# Fitting an antibody to an acidic helix and its neighbors

How do you grip a surface that offers carboxylates in one place, exposed backbone in another, and greasy side chains close by? Polar groups need partners to replace the water they lose, while hydrophobic ones need a matching shape. That is our problem with this N-terminal domain-containing protein from Lachnospiraceae.

Here is the target: MTNTQIIISEAIANGIYTKEEVDAILESGRMIPVHTFQTWKSAGYIVRKGEHAKITTRLWKFTNKKAGEADGDADGEANNHYYLAKAFLFTADQVEKIATA

And here is our starting antibody Fv: VH: QVQLVQSGGEVKKPGASVKVSCKASGYTSTSRGISWVRQAPGQGLEWMGWISFRLGLTNYEQKFQGRVTMTTDTSTGTAYMELRSLTSDDTAVYYCARRTHIESLNYVYYLDDVWGQGTTVTVSS VL: DIQLTQSPDSLAVSLGERATINCKSSQSLYDPFYEKPLLAWYQQKPGQPPKLLIYWASTRASGVPDRFSGSGSGTDFTLTISSLQAEDVAVYYCQQQYYGTRTFGGGTKVDIK

Predicted structure:
């Protein structure tokens, strides 16, 4: 499952969007507006004070760090791989655009 | 292998309507949309809008809002574009294009990668 | 409303030489969620429908030769044909894909000198 598929599944399961609403968003050319705090922040939005994640799940993250036995040192070569990490997701109604002067 | 086959060319008088068909064949069953683009003689490409096959959702360019209706027949895999209140400025080749999605770990994105042969619509008195 | 301005309107290039086409957008086309500029390039040969060459400013579509490359990340975009071939005679269009609307540039005609 991709992260997009995980987010879609979680958004439907948590009643954030119906299947029809998800299809409409994707057909419009948009990402589903359900993101981690960091993703919202990188896009210029901040989660409002007092908001809590609507969804807790696991998303794939990329690393070139070694894993396993104290980061299994395959002779110093980078060990590119993906792993599931805990993620807290916020919806569009929980965020606001970062103010500019 | 996906192919888009459009209906034949038409000659219309000002004030009439035209309905162009676009049938997709040889594609997978995954839900897709159709974009409509026109090109007046000697001029550039002009995006008109799109329709989704699954839900019939539409997005029209503002210029055509109120004059265009896009529909689908999911049983035949056919999309239709109807343009009303024709003027000579609507003389153009009308293209349909199939929206293909690409997917990676973090996104789904749509492209117009398969195009129909075009339908010439001539509006003259 | 996003406007795209292409330049030049036409150019003539000798076979095997480089052709450079510019597209300028009235607004940034960078999408921070996709982390890509939402700009595409299309080729239209005489009497044919358009063909997708490049999306996200620099990603070649399947089957597009390596001589086609794109660059840009904000408002200024370039399509380069590194070694022009006879089959590359066409009109080239940029297209913005921001917010689901899809505006084309005015086109650039490329001919052999």
């Amino acid at each position: 499952m991709t992260n997009t598929q995980i987010i879609i599944s979680e958004a439907i399961a948590n009643g954030i969007y119906t299947k029809e609403e998800v299809d409409a968003i994707l057909e419009s050319g948009r990402m589903i507006p359900v993101h981690t705090f960091q993703t919202w922040k990188s896009a210029g939005y901040i989660v409002r004070k007092g908001e809590h994640a609507k969804i807790t799940t696991r998303l794939w993250k990329f690393t070139n760090k070694k894993a396993g036995e104290a980061d299994g040192d395959a002779d110093g070569e980078a060990n590119n791989h993906y792993y599931l990490a805990k993620a807290f997701l916020f919806t569009a109604d929980q965020v606001e655009k970062i103010a500019t002067a | 292998q996906v192919q888009l086959v459009q209906s034949g060319g038409e000659v219309k008088k000002p004030g009439a309507s035209v309905k162009v068909s676009c049938k997709a064949s040889g594609y997978t069953s995954t839900s897709r949309g159709i974009s409509w683009v026109r090109q007046a003689p000697g001029q550039g490409l002009e995006w008109m809008g799109w329709i989704s096959f699954r839900l019939g959702l539409t997005n029209y360019e503002q210029k055509f809002q109120g004059r265009v209706t896009m529909t689908t027949d999911t049983s035949t895999g056919t999309a239709y574009m109807e343009l009303r209140s024709l003027t000579s400025d609507d003389t153009a080749v009308y293209y349909c294009a199939r929206r293909t999605h690409i997917e990676s770990l973090n996104y789904v994105y749509y492209l117009d990668d398969v195009w129909g042969q075009g339908t010439t619509v001539t509006v003259s008195s | 409303d996003i406007q795209l301005t292409q330049s030049p309107d036409s150019l003539a290039v000798s076979l095997g030489e480089r052709a450079t086409i510019n597209c300028k957008s009235s607004q940034s086309l960078y999408d921070p969620f996709y982390e890509k500029p939402l700009l595409a390039w299309y080729q239209q040969k005489p009497g044919q429908p358009p063909k997708l060459l490049i999306y996200w400013a620099s990603t070649r579509a399947s089957g597009v030769p390596d001589r086609f490359s794109g660059s840009g990340s904000g408002t200024d975009f370039t399509l380069t044909i590194s070694s022009l071939q006879a089959e590359d005679v066409a009109v080239y269009y940029c297209q913005q894909q921001y917010y689901g609307t899809r505006t084309f540039g005015g086109g650039t005609k490329v001919d052999i000198k």

All the structures and binding changes we discuss come from computation, with nothing measured at the bench. H: and L: mark the antibody's heavy and light chains, each numbered sequentially, and residues without a prefix belong to the target.

At the outset, CDR-H2 faces the helix carrying Glu20, Asp23 and Glu27. CDR-H3 reaches both that helix and the target's N-terminus, while CDR-L1 lies against Met31 and Trp40. We compare each variant with the best design so far, which we call the reference.

## 1. Along the acidic helix

In the H:L55I/H:R99Y variant, the predicted interaction with the target is greatly weakened. In the reference, H:Leu55 rests against Glu20, and H:Arg99 gives Glu27 a salt bridge and a backbone hydrogen bond. Tyrosine cannot supply that charge, which may matter, but the variant has no reliable docked structure to check.

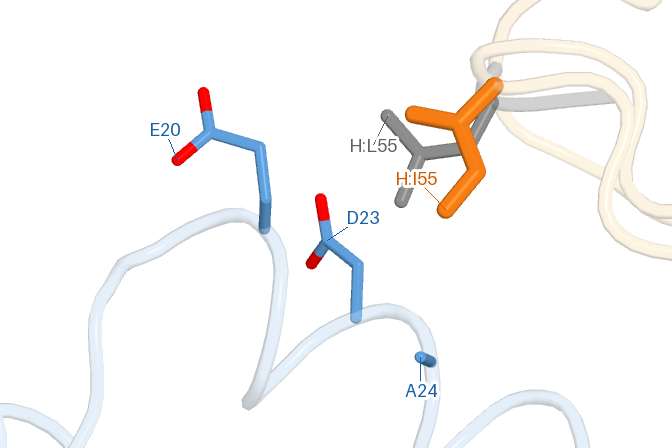
H:L55I overlaid on the reference pose near Glu20, Asp23 and Ala24, with the old side chain gray, the new one orange and target residues blue. The close-ups each come from a single predicted structure, whose polar contacts are dashed; some don't hold up in repeat predictions, and the text doesn't count them.

## 2. Around Met31

Introduced into the binder, H:Y107R/L:F33E/L:Y34G/L:G100S gives a predicted affinity that is severely compromised. The three aromatics being replaced all touch Met31, and L:Phe33 also meets His35, Thr39, Trp40 and Ala43. The new arrangement is uncertain, but swapping rings for charges and a glycine plausibly strips away a hydrophobic cover.

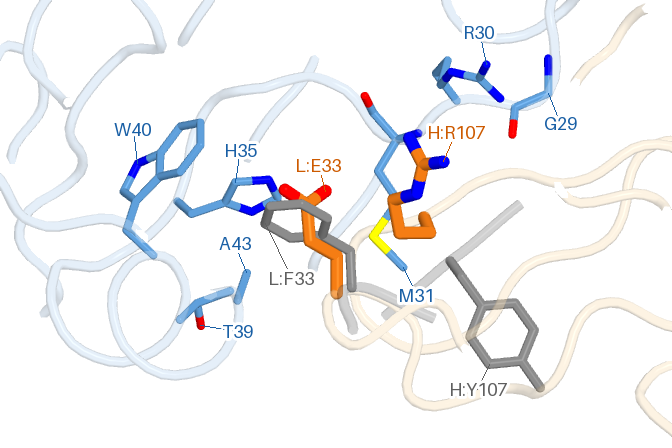
L:F33E and H:Y107R overlaid on the reference pose around Met31, His35 and Trp40.

## 3. Two CDR3 tyrosines

For H:Y110L/L:Y98L, the model expects binding to fall sharply. H:Tyr110 lies against Leu26 and Glu27, while L:Tyr98 only grazes Arg30. Leucine keeps the hydrophobicity but gives up the flat ring and hydroxyl. Without a dependable pose, we cannot say which mutation matters.

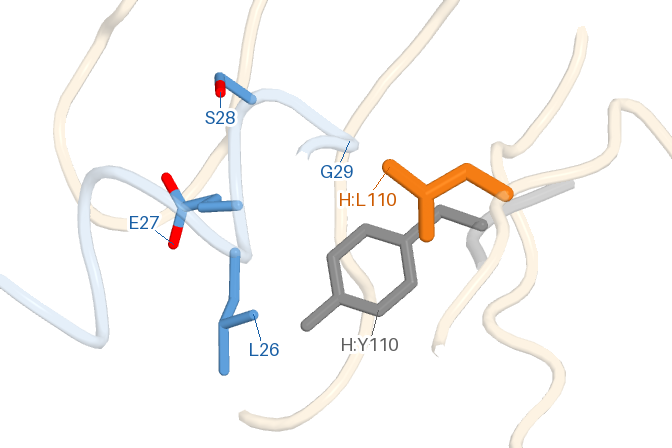
H:Y110L beside Leu26, Glu27 and Gly29.

## 4. H:Asn106 and other heavy-chain positions

In the H:F53L/H:H101Y/H:N106D/H:Y109S variant, the modelled interaction is much weaker. Of these positions, only H:Asn106 makes steady contact, hydrogen bonding to Asn3 and, through backbone, to Thr4. Aspartate loses the side-chain donor, and the other mutations might reshape the loops, though the complex is too uncertain to tell.

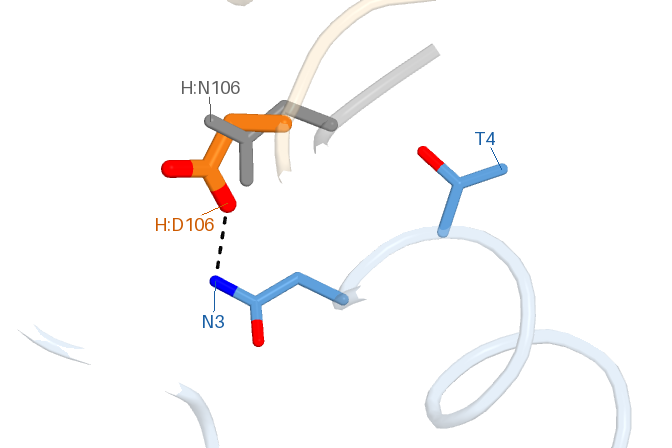
H:N106D beside Asn3 and Thr4.

## 5. Redistributing bulk

H:L57F/H:Y110S/L:Y99W/L:G100L gives a predicted affinity that is badly compromised, and no trustworthy pose. Larger side chains arrive where H:Leu57 meets Ala24, L:Tyr99 meets Arg30 and L:Gly100 skims Ser28, while the ring against Leu26 and Glu27 disappears. We may be crowding some places and hollowing out another.

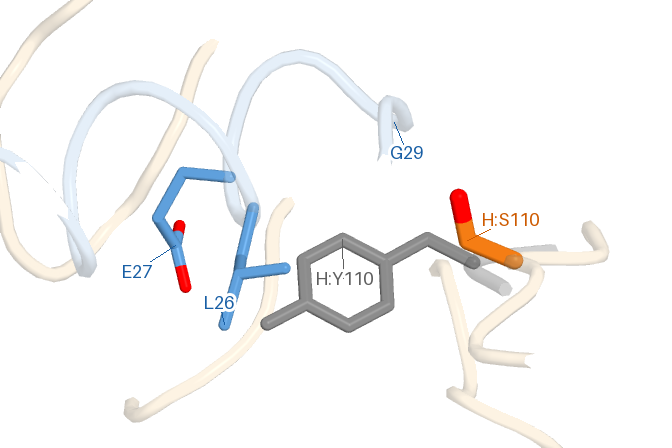
H:Y110S beside Leu26, Glu27 and Gly29.

## 6. Both CDR3 loops

For H:S104T/H:Y107L/H:Y110I/L:Y99D, the model expects binding to rise, and this becomes our reference. H:Ile110 settles against Gly29, where the tyrosine met Leu26 and Glu27. H:Leu107 keeps the Met31 contact but loses the backbone hydrogen bond to Thr4. L:Asp99 lets go of Arg30, and H:Thr104 merely brushes Thr2, as serine did.

Now look at Glu27. It loses the H:Arg99 salt bridge and its contact with H:Trp50, but gains a hydrogen bond from H:Ser52 and a backbone one with H:Leu55, which leaves Glu20. Smaller side chains may let the helix reseat, although no single mutation can take the credit.

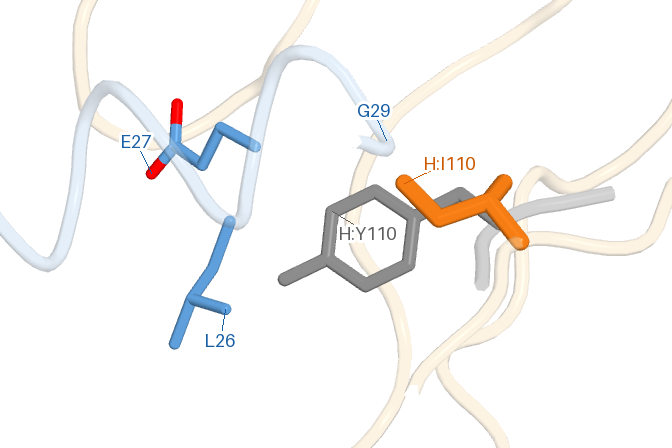
H:Y110I beside Leu26, Glu27 and Gly29.

## 7. Two CDR-H2 hydrophobes

In the H:F53L/H:L57H variant, the predicted interaction is weakened. H:Leu57 sits against Ala24, whereas histidine hardly reaches it, and H:Leu53 loses the phenylalanine's faint touch on Glu27. H:Leu55 also loses its hold on Glu27. New contacts with Thr2 and Arg30 elsewhere apparently do not make up for a looser CDR-H2.

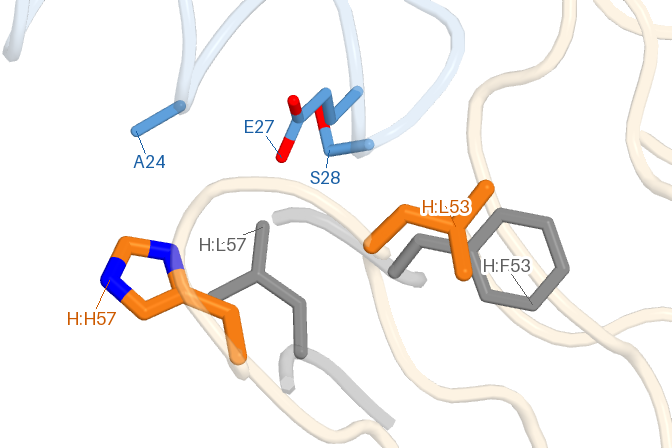
H:L57H and H:F53L near Ala24, Glu27 and Ser28.

## 8. Facing the carboxylates

H:S52Y/H:R54Y/H:R99N/H:I110Y gives a predicted affinity that is severely compromised. In the reference, H:Ser52 hydrogen bonds to Glu27, H:Arg99 to its backbone, and H:Arg54 pairs with Asp23, while H:Ile110 touches Gly29. Three added rings may not fit here, though the model cannot place this variant with any assurance.

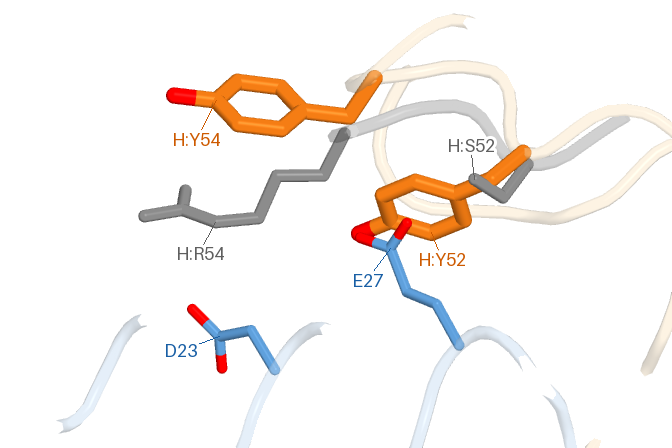
H:S52Y and H:R54Y overlaid on the reference pose at Asp23 and Glu27.

## 9. CDR-H2 and CDR-L1

For H:R54N/L:Y34F, the model expects binding to rise, so we carry both mutations into the reference. H:Arg54 made a salt bridge with Asp23; the shorter H:Asn54 hydrogen bonds to both Asp23 and Glu27. So a neutral amide can serve an acidic surface.

L:Phe34 lacks the hydroxyl that bonded to the Gly29 backbone, but stays against Met31. L:Phe33 gains contact with that methionine as H:Leu107 and H:Val108 ease away. Either mutation, or both, could account for the gain.

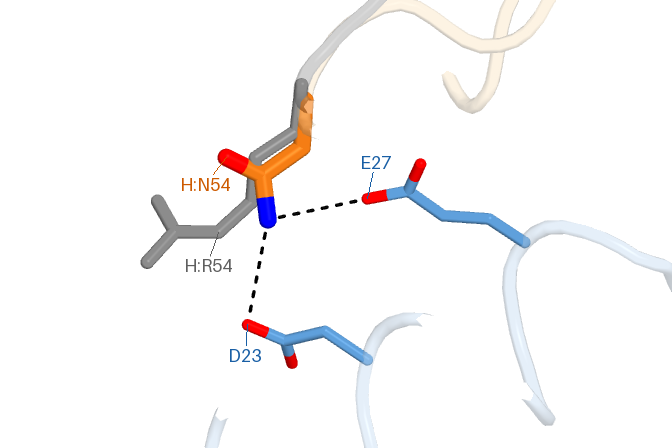
H:R54N beside Asp23 and Glu27.

## 10. The CDR-H2 tip

In the H:F53I/H:L55Y variant, the modelled interaction is weakened. H:Leu55 nestles against Asp23, Ala24 and Glu27, with a backbone hydrogen bond to Glu27. Tyrosine reaches Glu20 and hydrogen bonds to Asp23, but gives up Ala24 and that backbone bond. H:Ile53, like the phenylalanine, only grazes Glu27. Close seating seems to be worth more than reach.

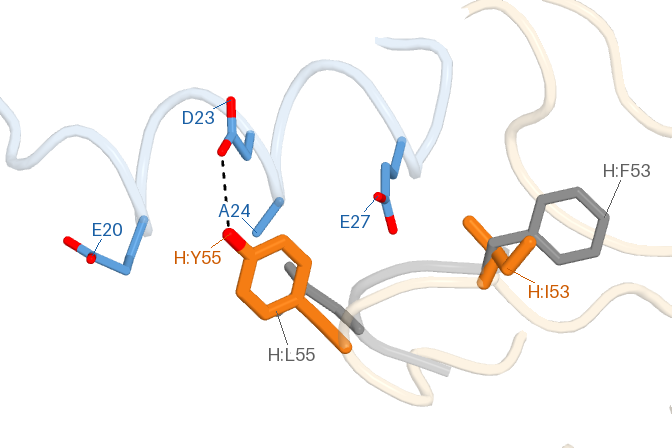
H:L55Y and H:F53I near Glu20, Asp23, Ala24 and Glu27.

## 11. Opposite Ala24 and Glu27

H:L57I/H:R99S gives a predicted affinity that is badly compromised, with the docking unresolved. Isoleucine moves the branch point of the side chain touching Ala24. Serine is probably too short to reach the Glu27 backbone as H:Arg99 does. Either could unsettle the helix contact.

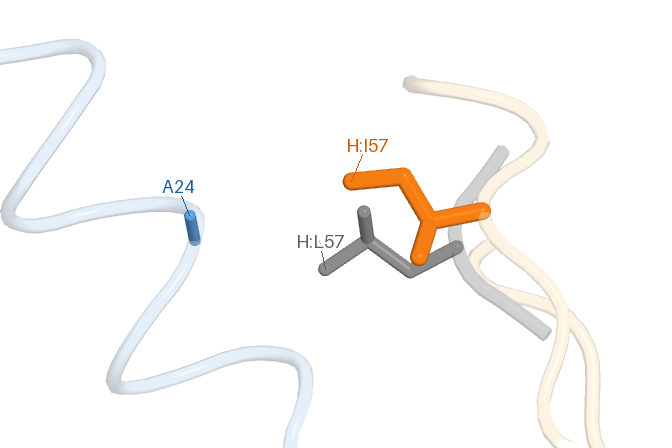
H:L57I overlaid on the reference pose at Ala24.

## 12. The CDR-H3 tip

For H:E103Q/H:L105M/H:N106F/H:V108L, the model expects binding to fall steeply. In the reference, H:Glu103 hydrogen bonds to Thr2, H:Val108 touches Thr4, and H:Asn106 makes only glancing contacts. H:Leu105 pairs backbones with Asn3 and leans on Trp60 and Tyr82. Added bulk could disturb that alignment, but we have no credible pose to confirm it.

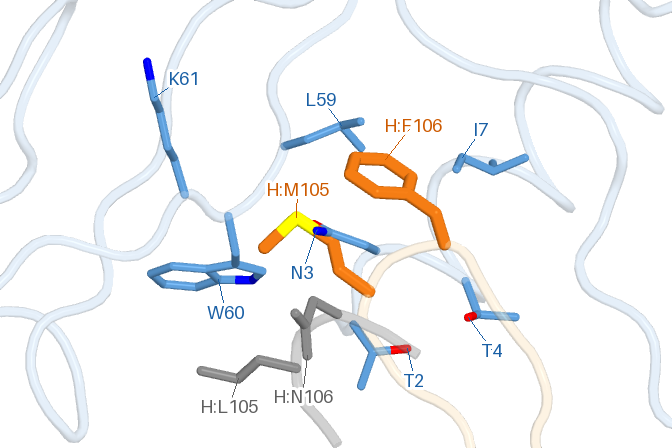
H:L105M and H:N106F overlaid on the reference pose near Asn3, Thr4 and Trp60.

## 13. Polar substitutions across the site

In the H:W50T/H:N54H/H:V108H/L:F33Q variant, the predicted interaction is greatly weakened. We remove the indole against Ser28, the amide between Asp23 and Glu27, the valine against Thr4, and the ring beside Met31 and Trp40. Losing so much nonpolar surface is a plausible cause, though the new contacts are unknown.

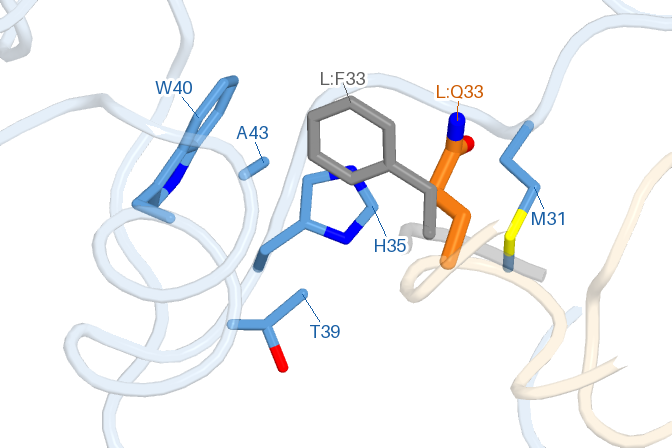
L:F33Q overlaid on the reference pose near Met31, His35 and Trp40.

## 14. Charge, size and a hydroxyl

H:N54D/H:L55A/H:I110L/L:F33Y gives a predicted affinity that is severely compromised, with no settled pose. H:Asp54 would face Asp23 and Glu27 with like charge and no side-chain donor, so repulsion is a natural suspect. But we also trim H:Leu55 away from the helix, reshape the Gly29 contact and add a hydroxyl near Trp40.

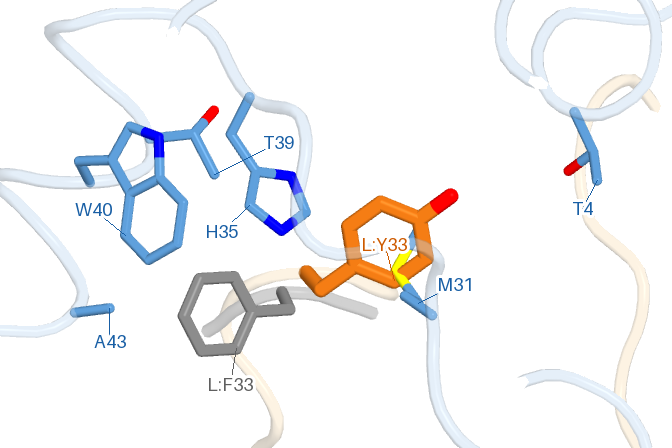
L:F33Y overlaid on the reference pose near Met31, Thr39 and Trp40.

## 15. Loop shape and ring placement

For H:F53G/H:L57F/H:I110F/L:P32L, the model expects binding to drop sharply. Rings replace the aliphatic side chains against Ala24 and Gly29. Meanwhile, glycine enters CDR-H2, and CDR-L1 loses the proline touching Ala43. Crowding and floppier loops are both possible, and the uncertain structure cannot separate them.

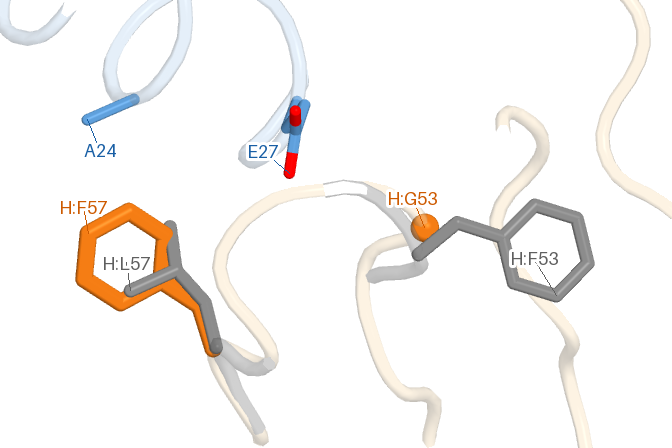
H:L57F and H:F53G overlaid on the reference pose near Ala24 and Glu27.

## 16. Two heavy-chain loops

In the H:S52K/H:L55I/H:E103L/H:L107M variant, the modelled interaction is far weaker, and the docking unreliable. Lysine suits Glu27 in charge but may be too long for the place where H:Ser52 bonds to it. H:Ile55 alters the neighboring helix contact, and H:Leu103 cannot make the glutamate's hydrogen bond to Thr2. H:Leu107 has little contact to lose.

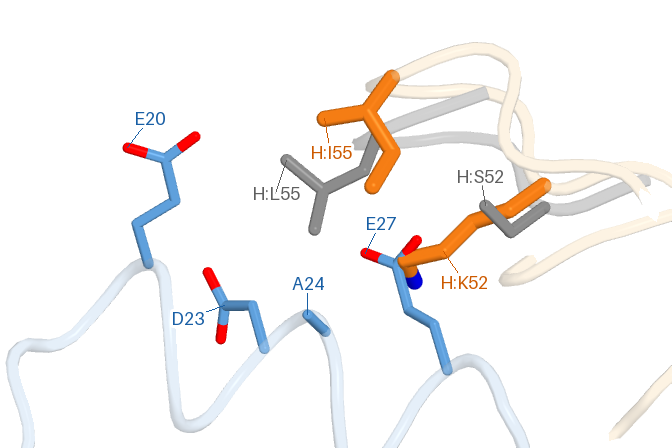
H:L55I and H:S52K overlaid on the reference pose near Asp23, Ala24 and Glu27.

## 17. Two partners of Glu27

Introduced into the binder, H:N54I/H:R99H gives a predicted affinity that is roughly conserved, and the reference stays. H:Ile54 loses the amide's bonds to Asp23 and Glu27, while H:His99 hydrogen bonds to Glu27 itself in place of arginine's bond to its backbone. H:Ser52 switches from Glu27 to Asp23, and H:Trp50 shifts from Ser28 to Ala24 and Glu27. Both carboxylates still have partners, which may explain the tolerance.

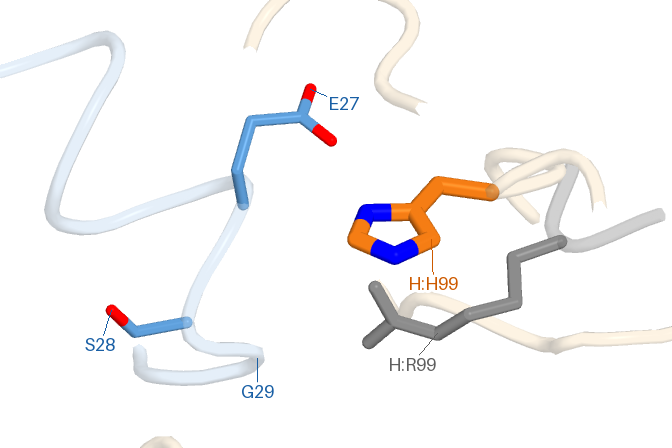
H:R99H beside Glu27, Ser28 and Gly29.

## 18. CDR-H1 and CDR-H2

For H:R32A/H:W50G/H:F53I/H:N54Y, the model expects binding to fall steeply. H:Arg32 and H:Phe53 make little or no contact, but glycine removes the indole against Ser28, and tyrosine replaces the compact amide bridging Asp23 and Glu27. A cavity beside a crowded spot could explain this, though no convincing pose emerges.

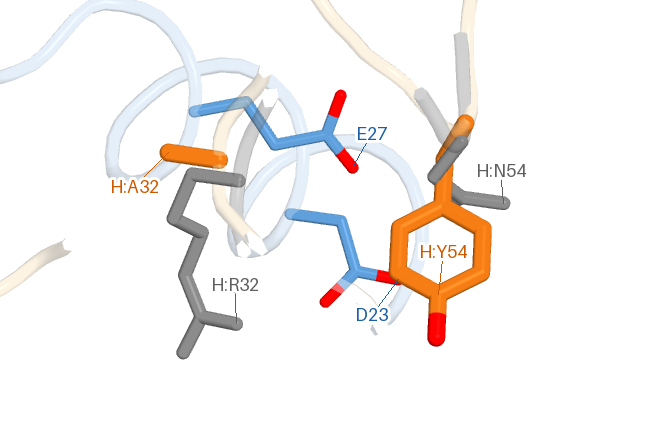
H:N54Y and H:R32A overlaid on the reference pose near Asp23 and Glu27.

## What this target asks for

Our best design is variant 9, which carries H:R54N/H:S104T/H:Y107L/H:Y110I/L:Y34F/L:Y99D. It is predicted to bind far better than the start, with a confidently modelled interface.

Here is its sequence: VH: QVQLVQSGGEVKKPGASVKVSCKASGYTSTSRGISWVRQAPGQGLEWMGWISFNLGLTNYEQKFQGRVTMTTDTSTGTAYMELRSLTSDDTAVYYCARRTHIETLNLVYILDDVWGQGTTVTVSS VL: DIQLTQSPDSLAVSLGERATINCKSSQSLYDPFFEKPLLAWYQQKPGQPPKLLIYWASTRASGVPDRFSGSGSGTDFTLTISSLQAEDVAVYYCQQQYDGTRTFGGGTKVDIK

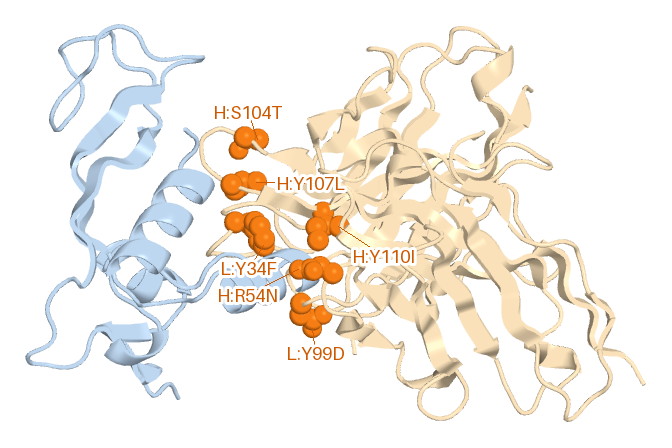
The whole final complex, with the target pale blue, the binder pale orange and side chains that differ from the start as orange spheres.

Along the acidic helix, the predictions favor hydrogen-bond donors for Asp23 and Glu27, supplied here by H:Ser52, H:Asn54 and H:Arg99. Salt bridges appear dispensable, and the donors can be rearranged, as isoleucine at H:54 with histidine at H:99 suggests. Around them, the preferred fit has H:Leu55 and H:Leu57 against Ala24, H:Trp50 against Ser28 and H:Ile110 against Gly29.

Beyond that helix, the favored design keeps L:Phe33 and L:Phe34 over Met31, with L:Phe33 reaching Trp40 and L:Pro32 touching Ala43. At the N-terminus, H:Glu103 bonds to Thr2, H:Val108 meets Thr4, and H:Leu105 combines backbone pairing at Asn3 with nonpolar contact to Trp60 and Tyr82.

Because the mutations come in groups, the warnings are inferences. Still, the predictions lean against new rings at H:52, H:54, H:55 or H:57, a negative charge facing the carboxylates, a small residue at H:50, and polar replacements for L:Phe33. They favor well-placed donors for the acids, surrounded by closely fitting hydrophobic side chains.